# Fitting a nanobody to a DUF35 protein

The surface this nanobody covers on its target, a bacterial DUF35 domain-containing protein, consists mostly of strands and loops, with a small contribution from a helix. Nonpolar side chains lie among charged ones.

Target sequence: MPRTVDDSLFTETPDGTALLGSRCDDCGAHTFPRQGGCPRCTGTAMADVALAREGTLWSFTVQGFRPKTPYRGPEEFAPYGVGYVELPGQLIVEARLTEHDPDRLEIGMPVRLEMIPFRVDEAGEPVLTFAFAPAGRS

Starting nanobody: EVQLVESGGGVVQPGGSLRLSCVASRIISNLLMMAWYRQTPGNQRDWLATIDIYGSTQYADSVKGRFTVSRDNAKNTVYLQMNSLRPEDTALYYCRDLLHDYWGQGTLVTVSS

Co-folded model of the target and the binder:
């Protein structure tokens, strides 16, 4: 059974794995990850919520398109290829994107949550994290 | 539908070097994380190295400092540069697409004097 980087970040829904956040019962603000206090109104009436699995791409980095010199192969790669995804009526979440070609990304495009490998554990099996993929992938 | 094909294996003396290649038979835009493994007869496959689409790498302690994984996304190819080879590196070497769990057929590396 594949593990995640942090099982507390996720919950299972009938439509698949979703991010597990909080919603303030007083003001309606959402958070991710879960937290016990509202960042908007400072209330403490926070309820667990499965966040939407689909959203829109609000912004993204394009650093992954810059030509990398082939000679930098042994250097540790600096992470980028991150998007900000608006989950409707909830919040904006920072996440990896499965699409890294800037010609295939557009602000406002529909995206869907996917679980992807992040690293390998000591048994040689993948450990999963979340990312967003273009919706309607074939 | 997707094939991974390893190449570059062969016979080399201790202290020598080899470069292995793993080529996908068709472009799949989602070679997000690729890994190298090796296997000796009667044993499980041992993980060696991973590389993601952005070039970030992770290595098993047994090969760190001697092996380097790299990738050329335009050629849909992942490489394993193996230096300072030892007899215990003799094995069948496989690449794996971690997202889709595809494996290649392997390429044999033999390190002997």
């Amino acid at each position: 059974m594949p593990r995640t980087v942090d099982d507390s970040l996720f919950t299972e829904t009938p439509d698949g794995t979703a991010l597990l956040g909080s919603r303030c019962d007083d003001c309606g603000a959402h958070t991710f990850p879960r937290q016990g206090g509202c960042p908007r109104c400072t209330g403490t009436a926070m309820a667990d919520v499965a966040l939407a699995r689909e959203g829109t791409l609000w912004s993204f980095t394009v650093q992954g398109f810059r030509p990398k010199t082939p000679y930098r192969g042994p250097e540790e790669f600096a992470p980028y290829g991150v998007g900000y995804v608006e989950l409707p009526g909830q919040l904006i979440v920072e996440a990896r994107l499965t699409e890294h070609d800037p010609d295939r990304l557009e602000i406002g495009m529909p995206v869907r949550l996917e679980m992807i490998p992040f690293r390998v554990d000591e048994a040689g099996e993948p450990v999963l994290t979340f990312a967003f993929a273009p919706a309607g992938r074939s | 539908e997707v094939q991974l094909v390893e190449s570059g294996g062969g016979v080399v003396q201790p202290g020598g070097s080899l470069r292995l290649s793993c080529v996908a038979s068709r472009i799949i835009s989602n070679l997000l994380m690729m890994a190298w493994y090796r296997q000796t007869p009667g044993n499980q496959r041992d993980w060696l190295a991973t590389i993601d689409i952005y070039g970030s790498t992770q290595y098993a302690d047994s090969v760190k400092g001697r092996f380097t994984v790299s990738r050329d996304n335009a050629k849909n190819t992942v490489y394993l540069q193996m230096n300072s080879l030892r007899p215990e590196d003799t094995a069948l070497y496989y690449c794996r697409d971690l997202l889709h769990d595809y494996w290649g057929q392997g390429t044999l590396v033999t390190v002997s004097s």

Every structure and every effect on binding described here comes from computation, not experiment. Each variant carries one swap and is compared with the parent, the best design so far. Numbering runs sequentially along each chain and follows no antibody scheme. Swaps are always in the binder, and target residues are marked as such.

## The three binding loops

Q: R96K changes CDR3 of the starting design, which has no reliable pose and so no known contacts. Is this variant a stronger binder?

A: No, it is predicted to be weaker. Lysine keeps the positive charge, but with the pose still uncertain, the cause is unknown.

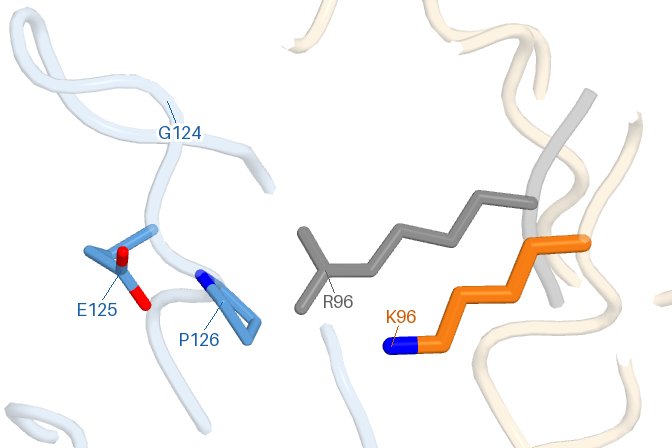
R96K is shown with the old side chain gray, the new one orange, and target G124, E125 and P126 blue. Throughout, dashed lines are the polar contacts of just the one model drawn; only those that persist from model to model count as bonds in the text.

Q: Q58L replaces a CDR2 glutamine whose partners are likewise unknown. Is it harmful or helpful?

A: Harmful, the prediction suggests. The variant also lacks a dependable pose, so no contact explains the drop.

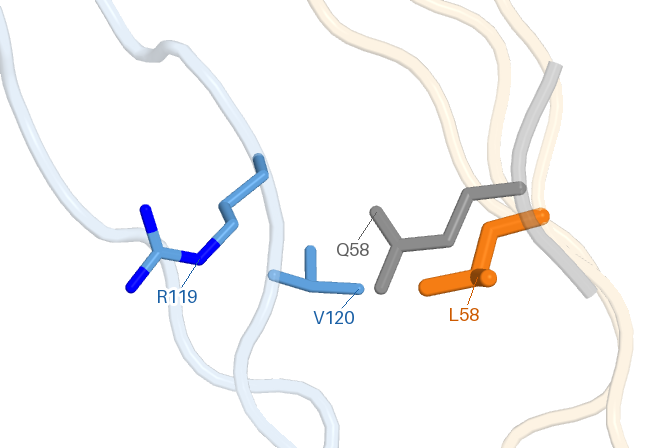
Q58L is shown with target R119 and V120.

Q: M33F puts an aromatic ring in place of a CDR1 methionine with no established contacts. What is the binding outcome?

A: A predicted reduction. The binder's placement stays unresolved, as does the reason.

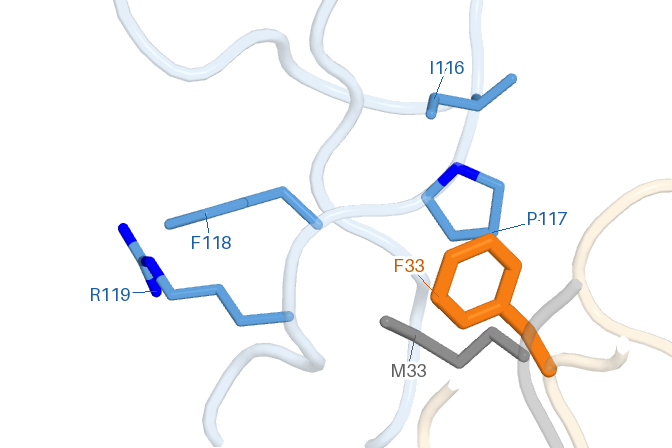
M33F is shown with target I116, P117, F118 and R119.

Q: Y54S shrinks a CDR2 tyrosine, also without known partners. If I order this variant, should I expect better or worse binding?

A: Neither; expect about the same. With neither design clearly docked, this says little about tyrosine's value.

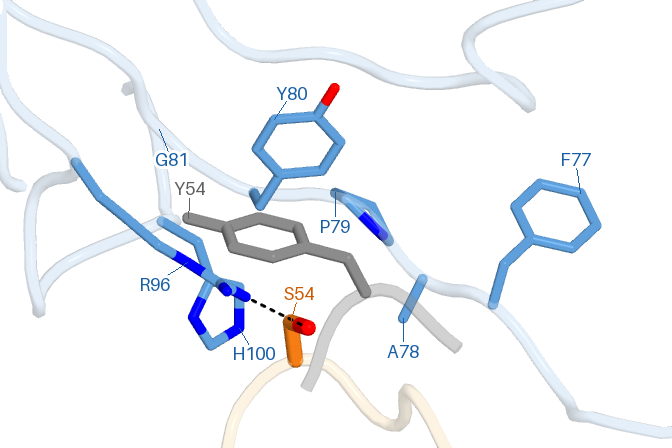
Y54S is shown with target residues including P79, Y80 and H100.

Q: S29R replaces a CDR1 serine that has no assignable contacts. Does binding improve over the parent, still the starting design?

A: Yes, predicted binding improves greatly, and S29R is carried forward. A credible pose emerges, with binder R29 forming a salt bridge to target E99. That pairing probably helps anchor the loop, despite the like charge of target R104 nearby.

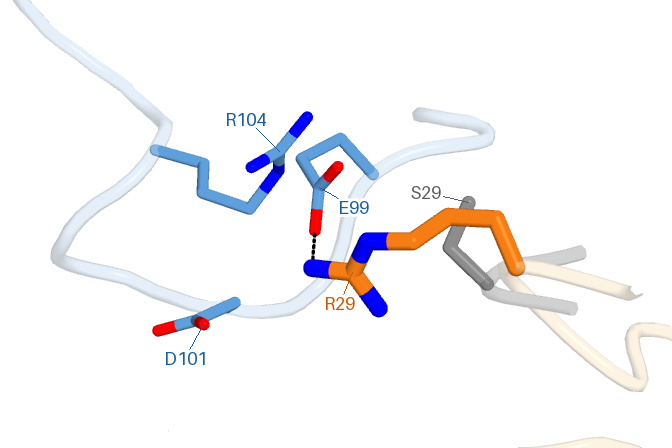
S29R is shown with target E99, D101 and R104.

## Along the target strand from I116 to V120

Q: T50V replaces a CDR2 threonine that only grazes target V120. Is this variant a stronger binder?

A: No, it is predicted to bind about as well, and threonine stays. Valine rests against target V120, but the closer contact seems to add little.

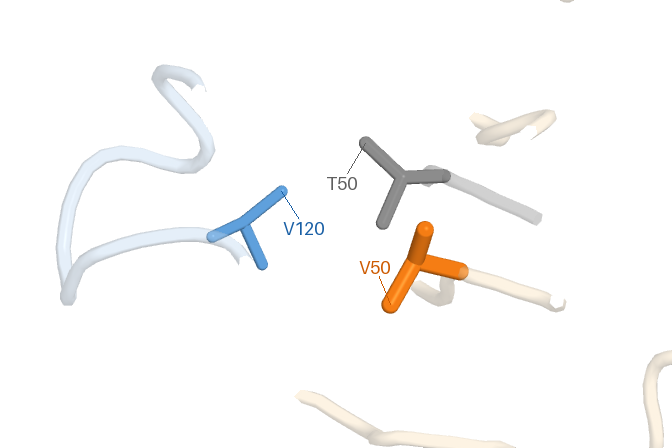
T50V is shown with target V120.

Q: L98T replaces a CDR3 leucine that lies against target P117. Is it harmful or helpful?

A: Very harmful, according to the model. The variant loses its reliable pose. Threonine is shorter and more polar, so it probably cannot cover the proline ring as leucine does.

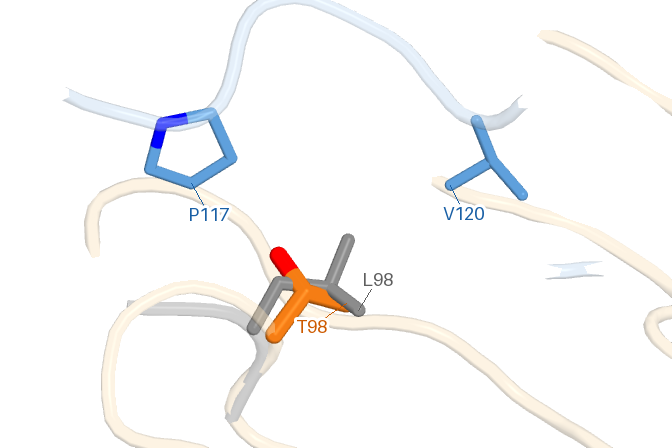
L98T is overlaid on the parent's pose, with target P117 and V120.

Q: L32I alters a CDR1 leucine that touches target T98. What is the binding outcome?

A: A predicted improvement, so L32I joins the parent. Isoleucine meets target I116 and P117. Branching nearer the backbone may help it fit this nonpolar patch.

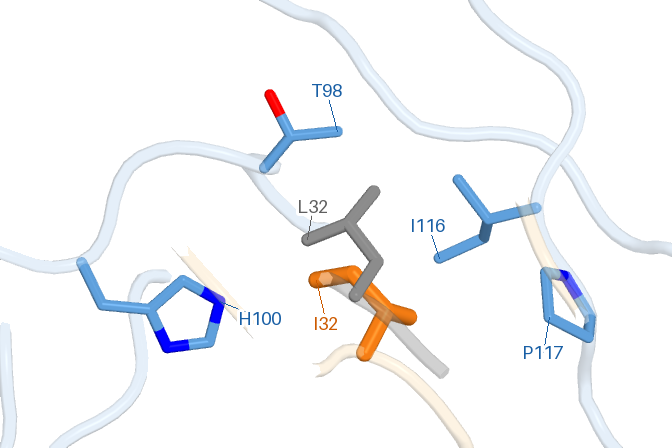
L32I is shown with target T98, H100, I116 and P117.

Q: I32V trims that isoleucine where it meets target I116 and P117. Before I order it, does it bind better or worse than the parent?

A: Worse; predicted binding drops. Valine keeps target I116 but loses P117, suggesting that reach matters. A new hydrogen bond from binder Y54 to the backbone of target G81 does not compensate.

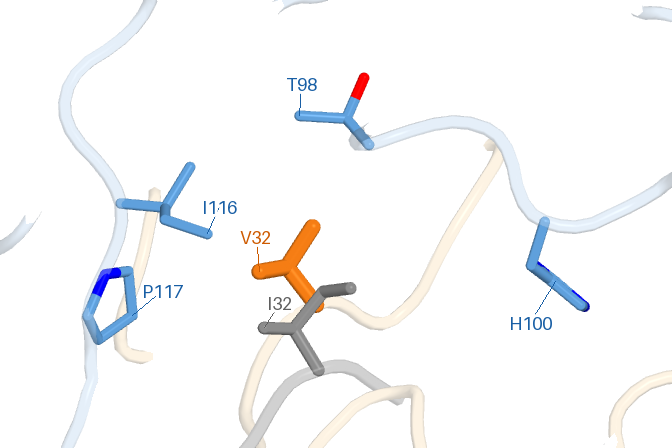
I32V is shown with target T98, H100, I116 and P117.

## The CDR2 side

Q: Y54F removes the hydroxyl from a tyrosine nestled against target Y80, R96 and H100. Does binding improve over the parent?

A: No, computed binding declines sharply. Phenylalanine retains target Y80 and R96 but loses H100. In a docked binder, the hydroxyl may help position the ring in these partly polar surroundings.

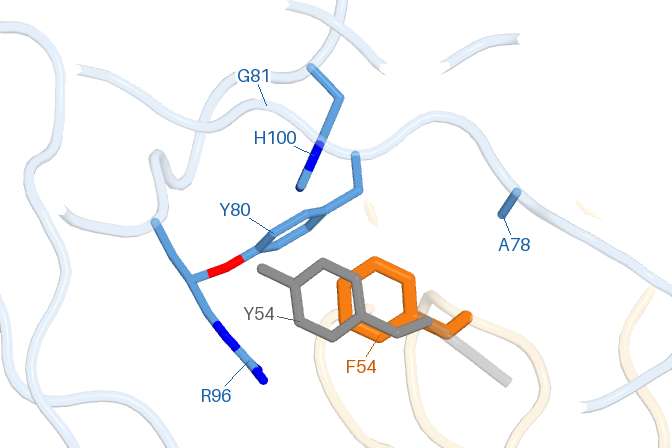
Y54F is shown with target residues including Y80, R96 and H100.

Q: Q58V replaces a glutamine that now hydrogen-bonds to the backbone of target V120. Is this variant a stronger binder?

A: No, it is modelled as weaker. Valine makes no lasting target contact. The missing bond need not be the cause, since valine's short, branched shape may itself suit the site poorly.

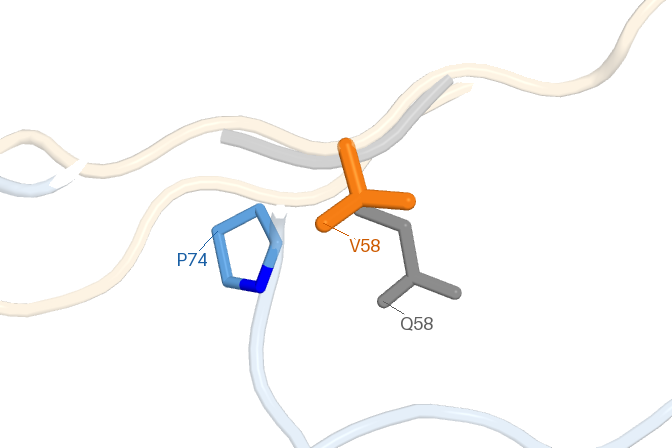
Q58V is shown with target P74, the parent overlaid on the variant's pose.

## Where CDR3 and CDR2 meet the target

Q: L99R puts a charge in place of a CDR3 leucine that contacts target I116 and P117. Is it harmful or helpful?

A: Very helpful, the prediction suggests, and L99R enters the parent. Arginine lies along target T98 and P117 and forms a salt bridge with target E114, a combination that likely drives the gain.

Contacts shift elsewhere too. Binder N30 now touches target E99 and hydrogen-bonds to it and to the backbone of target H100. Binder Y37 and Y54 lose their packing against target G124 and Y80, respectively.

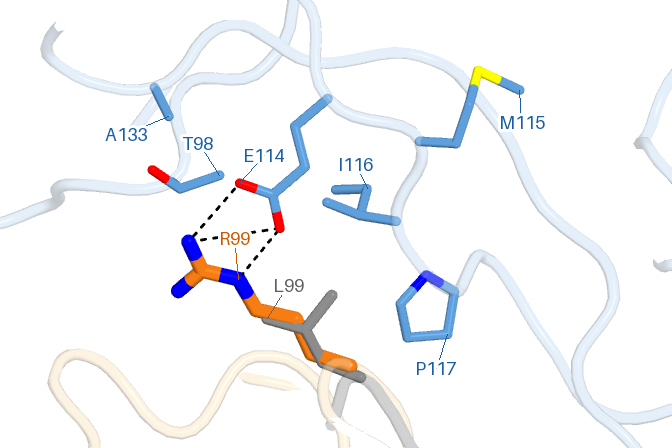
L99R is shown with target residues including T98, E114 and P117.

Q: S56T adds a methyl group to a CDR2 serine with no persistent target contact. What is the binding outcome?

A: No meaningful shift is predicted, so serine stays. Threonine also finds no steady partner, which probably explains the tolerance. Binder Y54 loses contact with target P79 at no evident cost.

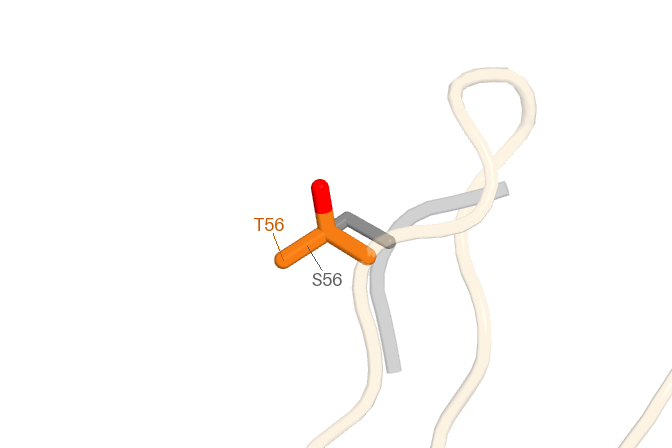
S56T is shown with no target residue near enough to draw.

Q: R99N replaces the arginine that lies on target T98 and P117 and pairs with E114. If ordered, would it bind better or worse than the parent?

A: Much worse, by prediction. Asparagine keeps only target P117, presumably lacking the length and charge to engage E114. Binder N30 also lets go of target E99. Renewed packing of binder I32 on target I116 and P117, and of binder Y54 on target Y80, does not offset this.

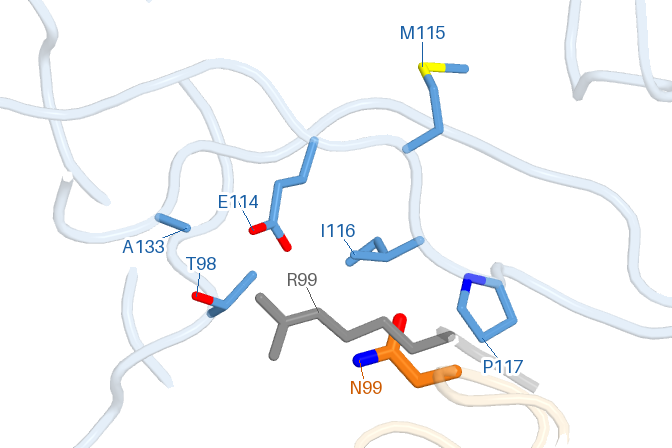
R99N is shown with target residues including T98, E114 and P117.

Q: Q58L, now made in the current parent, removes the CDR2 amide bonded to the backbone of target V120. Does binding improve?

A: No, predicted binding is on a par, and glutamine stays. Leucine only brushes target V120, so the hydrogen bond seems dispensable here. The same swap fares worse in the starting design, a reminder that effects depend on the parent.

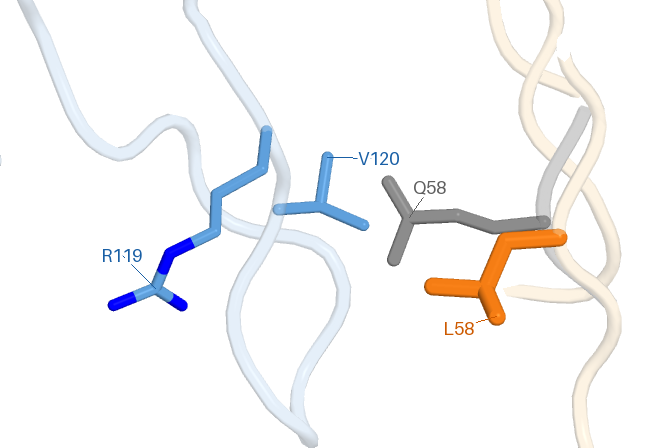
Q58L is shown with target R119 and V120.

Q: Q58R puts a charge in place of that same glutamine, the partner of target V120. Is this variant a stronger binder?

A: No, it is expected to bind about as well and is not kept. Arginine finds no stable contact, while binder Y37 regains its packing against target G124. Again, this parent seems not to need the hydrogen bond.

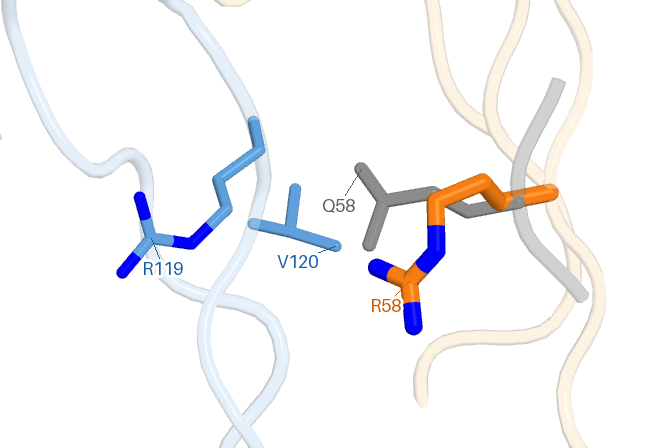
Q58R is shown with target R119 and V120.

Q: R96Y replaces the CDR3 arginine that now forms a salt bridge with target E125. Is it harmful or helpful?

A: Severely harmful, in the prediction. No trustworthy pose remains. Neutral tyrosine cannot supply the charge pairing, which may help hold the binder in place.

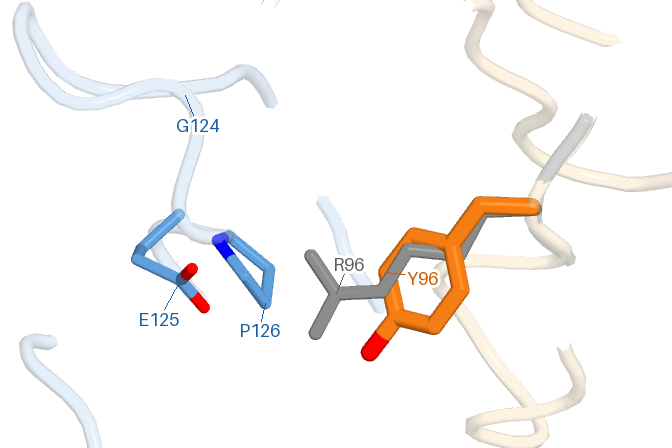
R96Y is overlaid on the parent's pose, with target G124, E125 and P126.

Q: R99D reverses the charge of the CDR3 residue that spans target T98, P117 and E114. What is the binding outcome?

A: A large predicted reduction. Aspartate touches only target P117. Binder I32 gains contact with that proline, while binder N30 and Y54 stop packing against target E99 and P79, respectively. Since neutral asparagine also does badly, losing arginine's reach and salt bridge is a likelier explanation than repulsion alone.

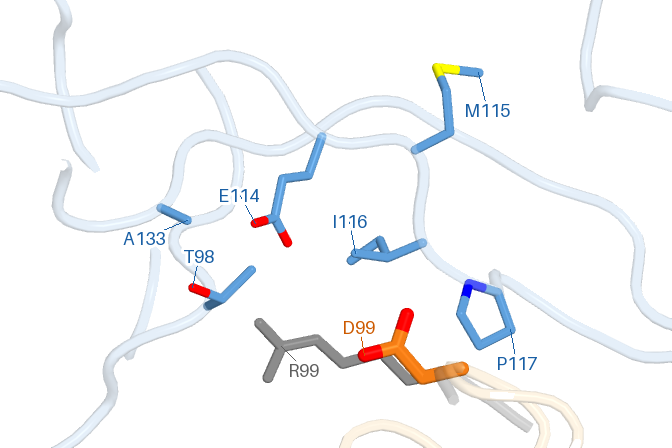
R99D is shown with target residues including T98, E114 and P117.

## The whole interface

The best design is S29R+L32I+L99R. It has a well-defined modelled interface and is predicted to bind far better than the starting nanobody.

Final sequence: EVQLVESGGGVVQPGGSLRLSCVASRIIRNLIMMAWYRQTPGNQRDWLATIDIYGSTQYADSVKGRFTVSRDNAKNTVYLQMNSLRPEDTALYYCRDLRHDYWGQGTLVTVSS

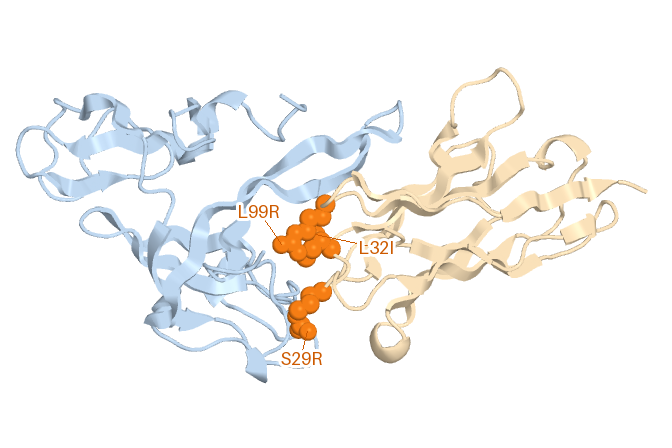
The final complex has the target in pale blue and the binder in pale orange, with the side chains of S29R+L32I+L99R as orange spheres.

The predictions favor arginines facing the target's glutamates: binder R29 with target E99, binder R96 with target E125, and binder R99 with target E114. Charge alone may not suffice, since lysine at binder position 96 does worse, though only in a design without a clear pose.

They also favor nonpolar cover around target P117, supplied by binder L98 and by binder M33, which extends to target F118 and R119. Isoleucine is the best residue tried at binder position 32, although in the final model it rests on target T98, so its partners depend on context. Binder position 54 prefers tyrosine, which ends up touching target P79 and H100 and hydrogen-bonding to the backbone of target Y80. Binder N30, Y37, W47 and I53 also make contacts, but their importance is untested.

Binder positions 50 and 56 tolerate the conservative swaps tried, and position 58 accepts leucine or arginine in the final design, though valine does worse in an earlier parent. Above all, the predictions argue against removing the positive charge at binder position 96 or 99, making position 98 small and polar, or stripping the hydroxyl from binder Y54.